# Sequence Changes in an Antibody Fv Against a BamD-like Lipoprotein Domain

The target was an outer membrane lipoprotein BamD-like domain-containing protein from Spirochaetota. BamD proteins are best known as parts of the machinery that assembles outer-membrane proteins. The binder was an antibody Fv, a VH and VL pair. All complexes here were modeled, and every statement about binding is a prediction computed from those models, not a measurement. Residues are numbered sequentially along each chain.

Target sequence: MFKKTLFSSFLLLVFFGCSSVNVRPLSELSDPRLIFEEGLKLVSAKEYNMAMDYFNFILTNYSQPENEKYYSWALYETGFCFYMLGDDKQALDHFNLVLGSAKTRGPRNLASLLKDKISRGNGYKNTSYN

Starting Fv sequence: VH: EVQLVESGGGLVQPGGSLRLSCAASGFTFLLDLIHWVRQAPGKGLEWVGLIILRFGFTIYDPKFQDRATISADNSKNTAYLQMNSLRAEDTAVYYCAREDDLAIEYWGQGTLVTVSS VL: DIQMTQSPSSLSASVGDRVTITCRASRDIRNDLNWYQQKPGKAPKVLIYYADTLAEGVPSRFSGSGSGTDYTLTISSLQPEDFATYYCLQAFLPPDTFGQGTKVEIK

Here is the predicted structure of the unmutated complex.
């Protein structure tokens, strides 16, 4: 009498059933704002490696000082993607680059908070997330 | 063009609450920061806190953290300041202001909150 | 908290004068220092950001300088519309902190 392990098959389907996210290809985008927005869709879908392709495109093609806002945000989001992937070393390296170079406070404040979280293995200071 | 309009000011009794709205138009509600800044009559500017609209992250001056809440409804392009346990020293003009790149650049005209019995 | 000490608290000047206002931070703020102008009954208006960068539409008679803990706003030739209160703001680390203000009055 053969028992089908439907639970094992269902677990494999859930494990391999990554969400499909609809993003515009980088080849169609020439505005760093739009490139960043597509990268954010990928972050929301937990597609961190793909998201970093979009953020790295900004870092390579839209440098400081002309593109300060989206460059600094892309640098932060690259660090965040590494953090979510469990690569604390690369996350810290990117957060330190944000803290050393960014002129905008959004990326700096978030980089500082996540750097502190990695150092303490603990939650936020003076912030809320939700 | 960028516009910010505060509302919800007025007379409040000591121990009461305020809930201020900051309606925004003329910009994308994506990466911007909304600040709340207040100014008591004849006094200087005092920073209350900010929200990073994309993430809902809030940062407060510690003196307000136990009784202030900054929030946003991105579908309405509106940020909010709630303050509880009001005292006479909370009497001020309350400004909301937008930071997009490097500075707090766009300010509303302010809304007066008077805390008096 | 980073404390900002602004001086003077007030000054009297004539049209055409050179005016200098200073802010000192309690620690290095890495040029994350902004200058604001406020006229009675109006919201503040940004003049200078990141210590020395003139905001769009601001007249070139305004300039900012400094680094580390010491920062300066200069008005090279005071105009009638420049009589106002001026604030510095550090935005390096939260909480943001304003200087106490400098009132520039007509002599």

The site was mostly helical. It combined a nonpolar and aromatic surface (Phe36, Leu40, Tyr70, Trp73, Phe80, Leu110, Leu113) with many basic residues (Arg33, Lys69, Lys103, Arg105, Arg108) and two acidic ones, Glu37 and Glu77. In the starting model, CDR-H1 and CDR-H2 of VH covered most of the nonpolar surface, while CDR-H3 and the VL loops faced the basic residues.

## 1. VH L33I/E99Y

The first variant carried two VH mutations, L33I in CDR-H1 and E99Y in CDR-H3. In the parent sequence, Leu33 packed against target Arg105 and Gly106, and Glu99 formed a salt bridge with Arg105. The pair was disfavored by the calculation, and the parent sequence was kept. Neither new side chain was placed reliably, so no replacement contacts could be read. Tyrosine has no negative charge to offer Arg105, which may have contributed.

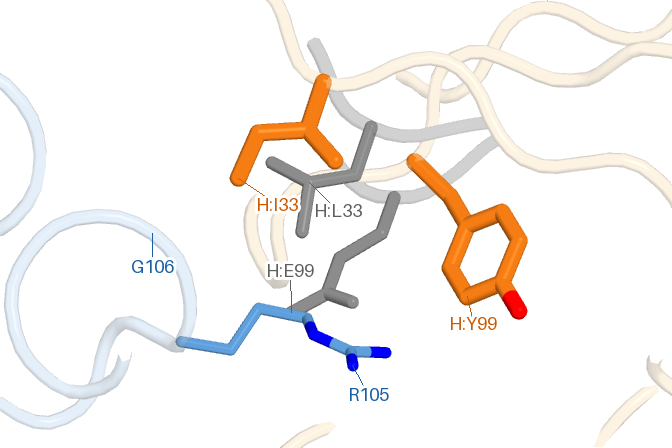
Close-up of VH L33I/E99Y near target Arg105 and Gly106, with the old side chains in gray, the new ones in orange and the target residues in blue. These views use one predicted model apiece and draw its polar contacts as dashes; the text goes by what most predictions agree on, which may be fewer bonds.

## 2. VH L33I/I52T/T58A

This variant combined L33I with two CDR-H2 mutations, I52T and T58A. Leu33 packed on Arg105 and Gly106, Ile52 packed on Trp73 and Leu110, and Thr58 hydrogen-bonded to Ser128 of the target. Computed binding went down, and the parent sequence stood. The model gave no dependable positions for the three new residues. Threonine is more polar than isoleucine beside Trp73 and Leu110, and alanine's side chain cannot hydrogen-bond to Ser128; either change could have hurt.

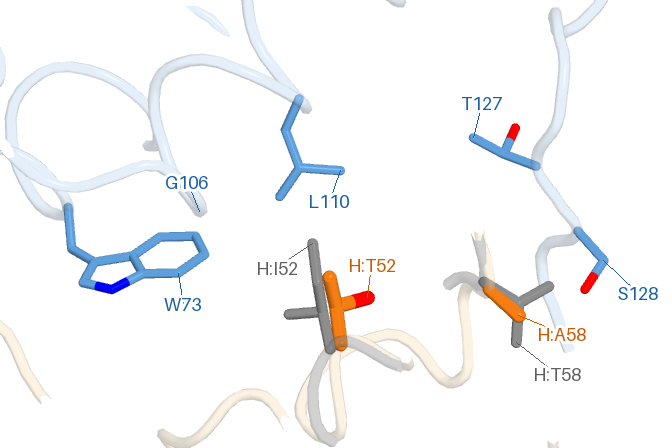
Close-up of VH I52T/T58A, with the variant laid onto the earlier design's pose, near target Trp73, Gly106, Leu110 and Ser128.

## 3. VH L31F/F55T

Here L31F in CDR-H1 was joined to F55T in CDR-H2. Leu31 packed on Phe36, Lys69, Tyr70 and Trp73, while Phe55 packed on Trp73, Leu110 and Tyr129. The calculation disfavored the variant, leaving the parent sequence unchanged. Again the new side chains had no trustworthy placement. One plausible reason is that threonine was too small and polar to replace phenylalanine against this nonpolar patch. The result did not show how Phe31 would fare without F55T.

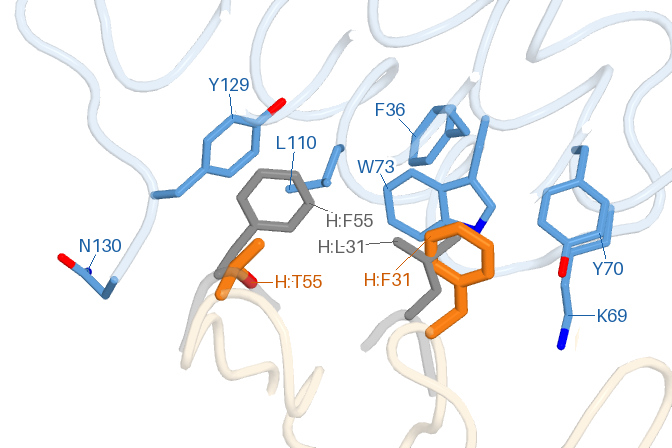
Close-up of VH L31F/F55T near target Phe36, Tyr70, Trp73 and Leu110.

## 4. VH L102V with VL L93S

One mutation was made in each chain: L102V in CDR-H3 and L93S in CDR-L3. VH Leu102 packed on target Lys103, whereas VL Leu93 made no lasting contact with the target. The pair was favored by the calculation and became the new parent sequence. Val102 kept the contact with Lys103, and Ser93, like its predecessor, stayed clear of the target. Elsewhere, VH His35 and Glu99 no longer packed on Arg105, although the Glu99 salt bridge remained. These contacts do not explain the gain.

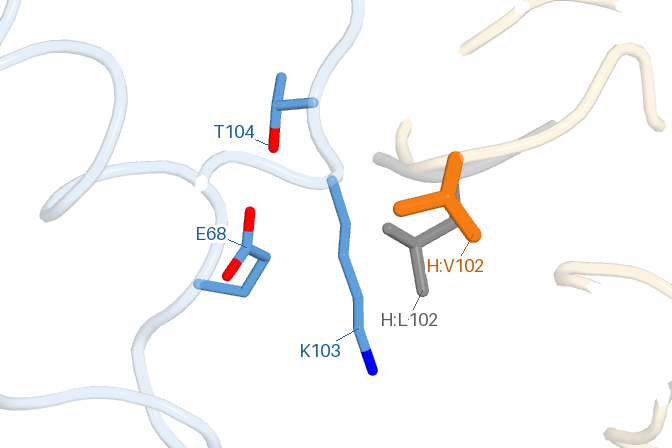
Close-up of VH L102V near target Glu68, Lys103 and Thr104.

## 5. VH L31V/E99Q/D101S

Three VH mutations came together: L31V in CDR-H1, and E99Q and D101S in CDR-H3. Leu31 packed on Phe36, Lys69, Tyr70 and Trp73; Glu99 held its salt bridge with Arg105; Asp101 made only marginal contact with Thr104. Computed binding went up, and all three mutations were carried forward. Val31 touched only Phe36 and Trp73, and Gln99 made little contact with Arg105, but Ser101 now packed on Lys69 and Leu30 gained contact with Phe36. With contacts both lost and gained, the model does not say which mutation helped.

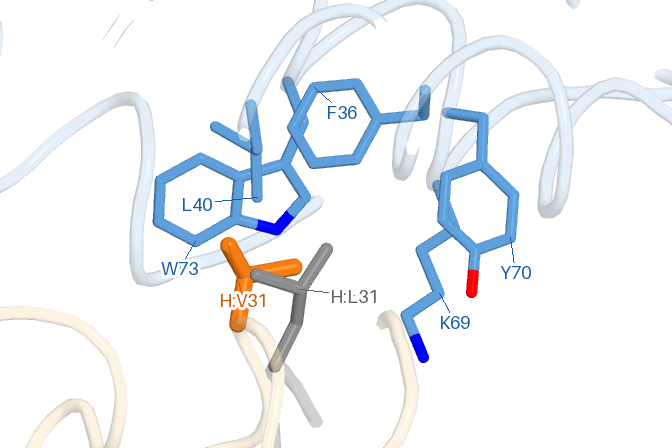
Close-up of VH L31V near target Phe36, Leu40, Lys69, Tyr70 and Trp73.

## 6. VH L30R/S101V

This variant placed L30R in CDR-H1 and S101V in CDR-H3. Leu30 packed on Phe36, Glu37 and Leu40, and Ser101 packed on Lys69. The outcome was unfavorable by the calculation, so neither mutation was kept. Arg30 did form a salt bridge with Glu37, and Val101 retained Lys69 while adding a backbone hydrogen bond with Arg105. Arg54 also gained a salt bridge with Glu77, but Ile52 and Phe55 lost their packing on Trp73. The charged Arg30 gave up nonpolar contact with Phe36 and Leu40, a likely cost that the new salt bridges may not have repaid.

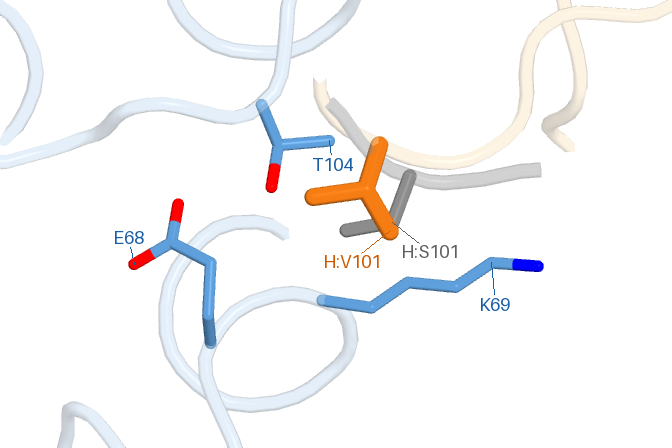
Close-up of VH S101V near target Glu68, Lys69 and Thr104.

## 7. VH F55M

A single mutation, F55M, tested the CDR-H2 position where Phe55 packed on Trp73 and Leu110. Computed binding was essentially unchanged, and the parent sequence was retained. Met55 kept Leu110 but exchanged Trp73 for Phe80. Around it, Arg54 packed on Trp73 and paired with Glu77, Ile52 reached Asn109, and Leu30 lost Phe36. Both side chains are large and nonpolar, which fits the near-equal result.

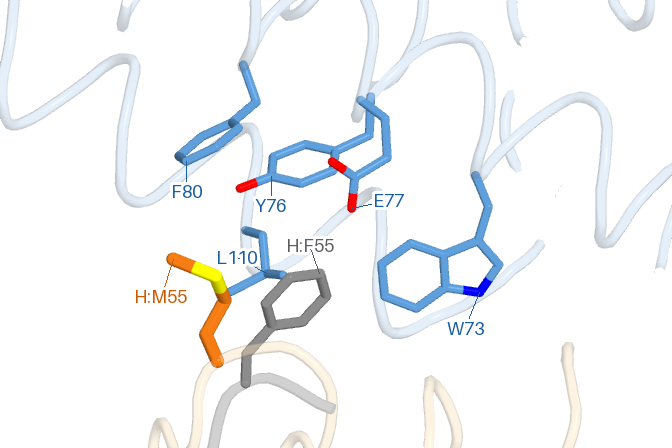
Close-up of VH F55M near target Trp73, Tyr76, Glu77, Phe80 and Leu110.

## 8. VH F55I with VL D96R

F55I in CDR-H2 was combined with D96R in CDR-L3. VH Phe55 packed on Trp73 and Leu110, and VL Asp96 formed a salt bridge with target Arg105. The calculation strongly disfavored this variant, and the parent sequence remained in place. Neither new residue was positioned with confidence. Replacing Asp96 with arginine put a positive charge where a negative one had faced Arg105, so repulsion is a likely contributor, though the effect of Ile55 was not separated from it.

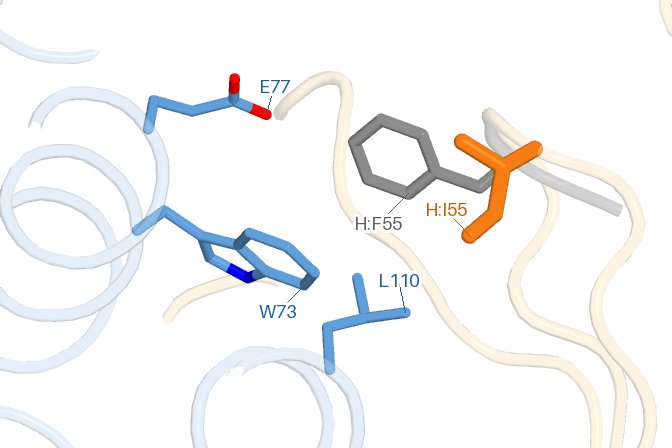
Close-up of VH F55I, with the variant laid onto the earlier design's pose, near target Trp73, Glu77 and Leu110.

## 9. VH I52L/F57R

Two CDR-H2 mutations were paired, I52L and F57R. Ile52 packed on Trp73, Gly106 and Leu110; Phe57 packed on Leu110 and Leu113. Computed binding fell, and the parent sequence was kept. Leu52 lost Trp73, and Arg57 retained only Leu113. Arg54 again engaged Trp73 and Glu77, and Phe55 moved from Trp73 to Phe80, while Leu30 lost Phe36 and VL Ala91 lost its backbone hydrogen bond to Arg108. A charged arginine is probably a poorer partner than phenylalanine for two leucines.

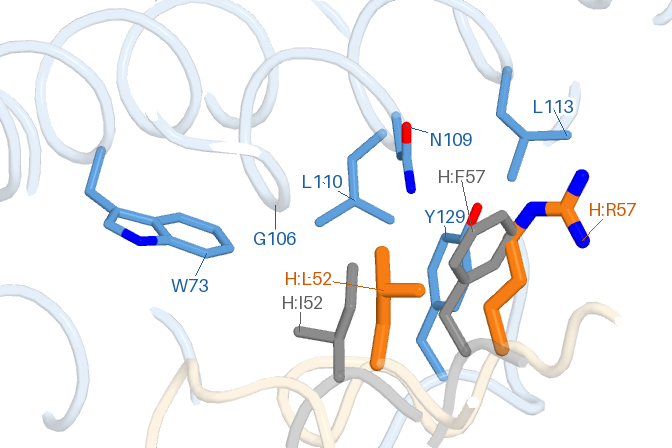
Close-up of VH I52L/F57R near target Trp73, Gly106, Leu110 and Leu113.

## 10. VH D32T/I52P/R98K

This variant changed all three VH loops: D32T in CDR-H1, I52P in CDR-H2 and R98K in CDR-H3. Asp32 formed a salt bridge with Lys69, Ile52 packed on Trp73, Gly106 and Leu110, and Arg98 sat close to Lys69 despite their like charges. The calculation disfavored the combination by a large margin, and none of it was adopted. No new side chain had a reliable position. Loss of the negative charge at position 32 probably mattered, since R98K left a positive charge near Lys69, but the three effects cannot be divided.

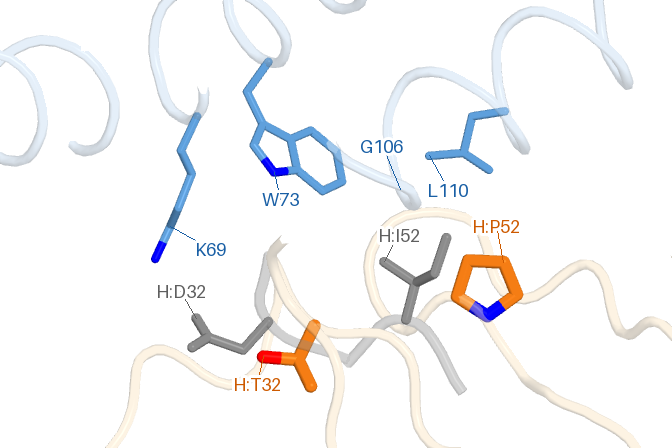
Close-up of VH D32T/I52P near target Lys69, Trp73, Gly106 and Leu110.

## 11. VH V102L with VL S93L

These two mutations, V102L in CDR-H3 and S93L in CDR-L3, restored the starting residues at both positions. VH Val102 packed on Lys103, and VL Ser93 had no steady target contact. The reversal was disfavored by the calculation, so valine and serine stayed in the parent sequence. Leu102 still packed on Lys103 and Leu93 still touched nothing steadily, but Ser101 lost its packing on Lys69. That loss may have contributed; the direct contacts offer no fuller explanation.

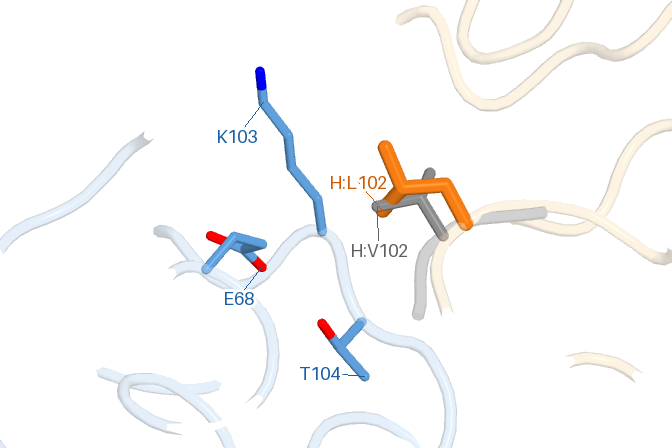
Close-up of VH V102L near target Glu68, Lys103 and Thr104.

## 12. VL D32F

The only mutation was D32F in CDR-L1 of VL, where Asp32 formed a salt bridge with target Arg108. Computed binding went up, and Phe32 entered the parent sequence. It packed on both Lys103 and Arg108. In VH, Gln99 now packed on Arg105, and Ser101 gained a backbone hydrogen bond with the same residue. An aromatic ring can pack well against long basic side chains, which may have more than offset the lost salt bridge.

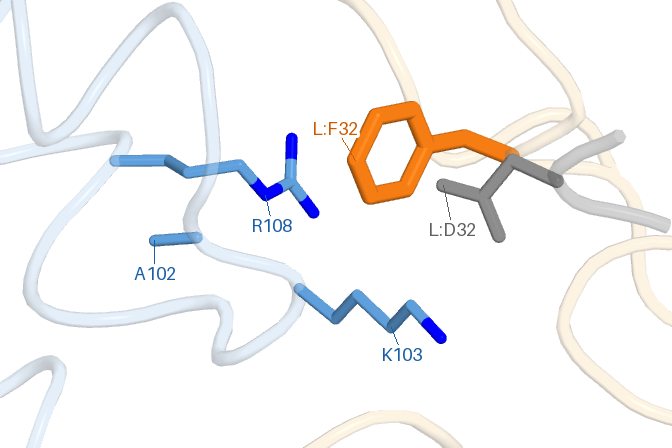
Close-up of VL D32F near target Ala102, Lys103 and Arg108.

## 13. VH V31F/F57V

V31F in CDR-H1 was combined with F57V in CDR-H2. Val31 packed on Phe36 and Trp73, and Phe57 on Leu110 and Leu113. The calculation favored the pair, which was carried into the parent sequence. Phe31 packed on Phe36, Lys69, Tyr70 and Trp73, whereas Val57 kept only Leu110. Ile52 lost Trp73, and Arg98 no longer sat close to Lys69. The broader aromatic contact at position 31 is a plausible source of the gain, though F57V was not tested separately.

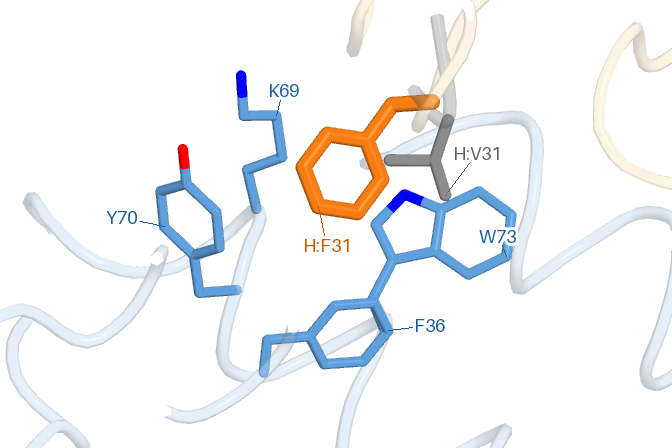
Close-up of VH V31F near target Phe36, Lys69, Tyr70 and Trp73.

## 14. VH T28D/F55R

The next variant joined T28D in CDR-H1 to F55R in CDR-H2. Thr28 had no steady contact in the current parent sequence, while Phe55 packed on Trp73 and Leu110. Computed binding rose, and both mutations were retained. Asp28 formed a salt bridge with target Arg33, and Arg55 packed on Phe80. Neighboring Arg54 packed on Trp73 and paired with Glu77. The opposite charges of Asp28 and Arg33 offer a reasonable partial explanation, but the share due to Arg55 is unknown.

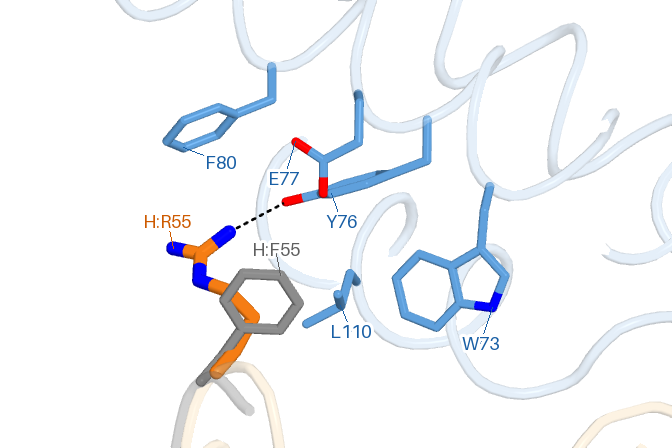
Close-up of VH F55R near target Trp73, Tyr76, Glu77, Phe80 and Leu110.

## 15. VH D28R with VL F92L

D28R in CDR-H1 was tested with F92L in CDR-L3. VH Asp28 formed the salt bridge with Arg33, and VL Phe92 made a hydrogen bond to Arg108 through its backbone. The variant was disfavored by the calculation, and the parent sequence was left intact. Arg28 had no steady target contact, while Leu92 preserved the backbone hydrogen bond. Leu30 also lost Glu37, despite new packing by Ile52, Arg54 and Val57. Swapping a negative for a positive charge near Arg33 probably hurt, although F92L may have contributed.

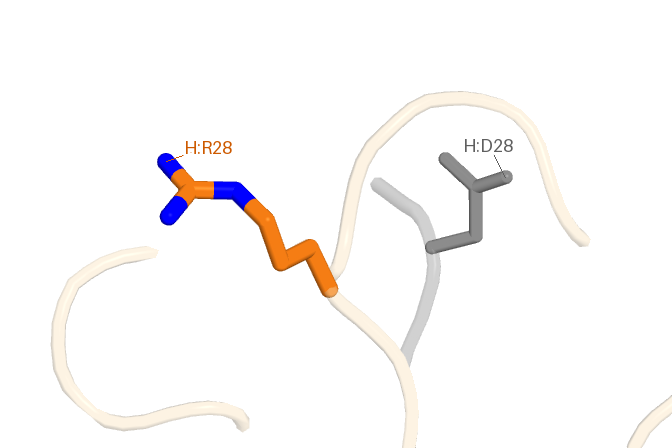
Close-up of VH D28R, with the old binder laid onto the new pose; no target residue is close enough to be drawn.

## Final design

The best design overall was the T28D/F55R variant, with all the mutations accumulated before it. The calculation favored it over the starting Fv by a large margin.

Final Fv sequence: VH: EVQLVESGGGLVQPGGSLRLSCAASGFDFLFDLIHWVRQAPGKGLEWVGLIILRRGVTIYDPKFQDRATISADNSKNTAYLQMNSLRAEDTAVYYCARQDSVAIEYWGQGTLVTVSS VL: DIQMTQSPSSLSASVGDRVTITCRASRDIRNFLNWYQQKPGKAPKVLIYYADTLAEGVPSRFSGSGSGTDYTLTISSLQPEDFATYYCLQAFSPPDTFGQGTKVEIK

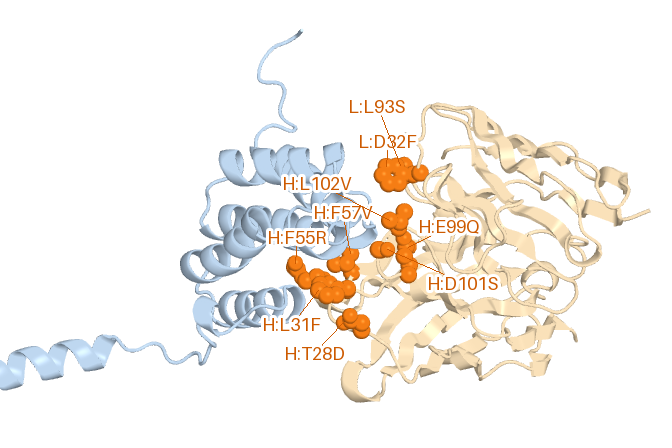
The whole final complex, with the target in pale blue, the binder in pale orange and the side chains that differ from the start shown as orange spheres.

## What this target wants from a binder

The predictions favored a binder that matches both the nonpolar helices and the surrounding basic residues. At VH position 31, a large aromatic side chain suited the Phe36, Tyr70 and Trp73 surface: phenylalanine was in the final design, though it failed when paired with F55T. VH position 52 appeared to need a nonpolar residue facing Leu110. Threonine, leucine and proline all appeared in disfavored variants, but always with other mutations. At position 57, valine was accepted and arginine was not, again in combinations.

Position 55 was more tolerant. Phenylalanine and methionine were nearly equivalent, and arginine came in with a favored pair; threonine and isoleucine appeared only in disfavored ones. Arg54 is worth keeping for Glu77, although that salt bridge also appeared in disfavored variants and did not ensure a gain.

Charge should be matched locally. The predictions favored acidic residues at VH 28 facing Arg33 and at VL 96 facing Arg105, and arginine at either position belonged to a disfavored variant. An acidic residue near Lys69 also looks useful, a role filled by VH Asp32 early on and by Asp100 in the final model. Yet more negative charge was not always better: VL D32F, tested alone, showed that an aromatic residue packed on Lys103 and Arg108 could outperform a salt bridge, and glutamine at VH 99 was part of a favored variant.

Valine at VH 102 with serine at VL 93 was supported in both directions, but only as a pair and without a clear contact-based reason. The main things to avoid are positive charge facing Arg33 or Arg105, and small polar or charged replacements where nonpolar side chains cover Trp73, Leu110 and Leu113, with Arg55 as a reminder that the edge of that surface can be more permissive.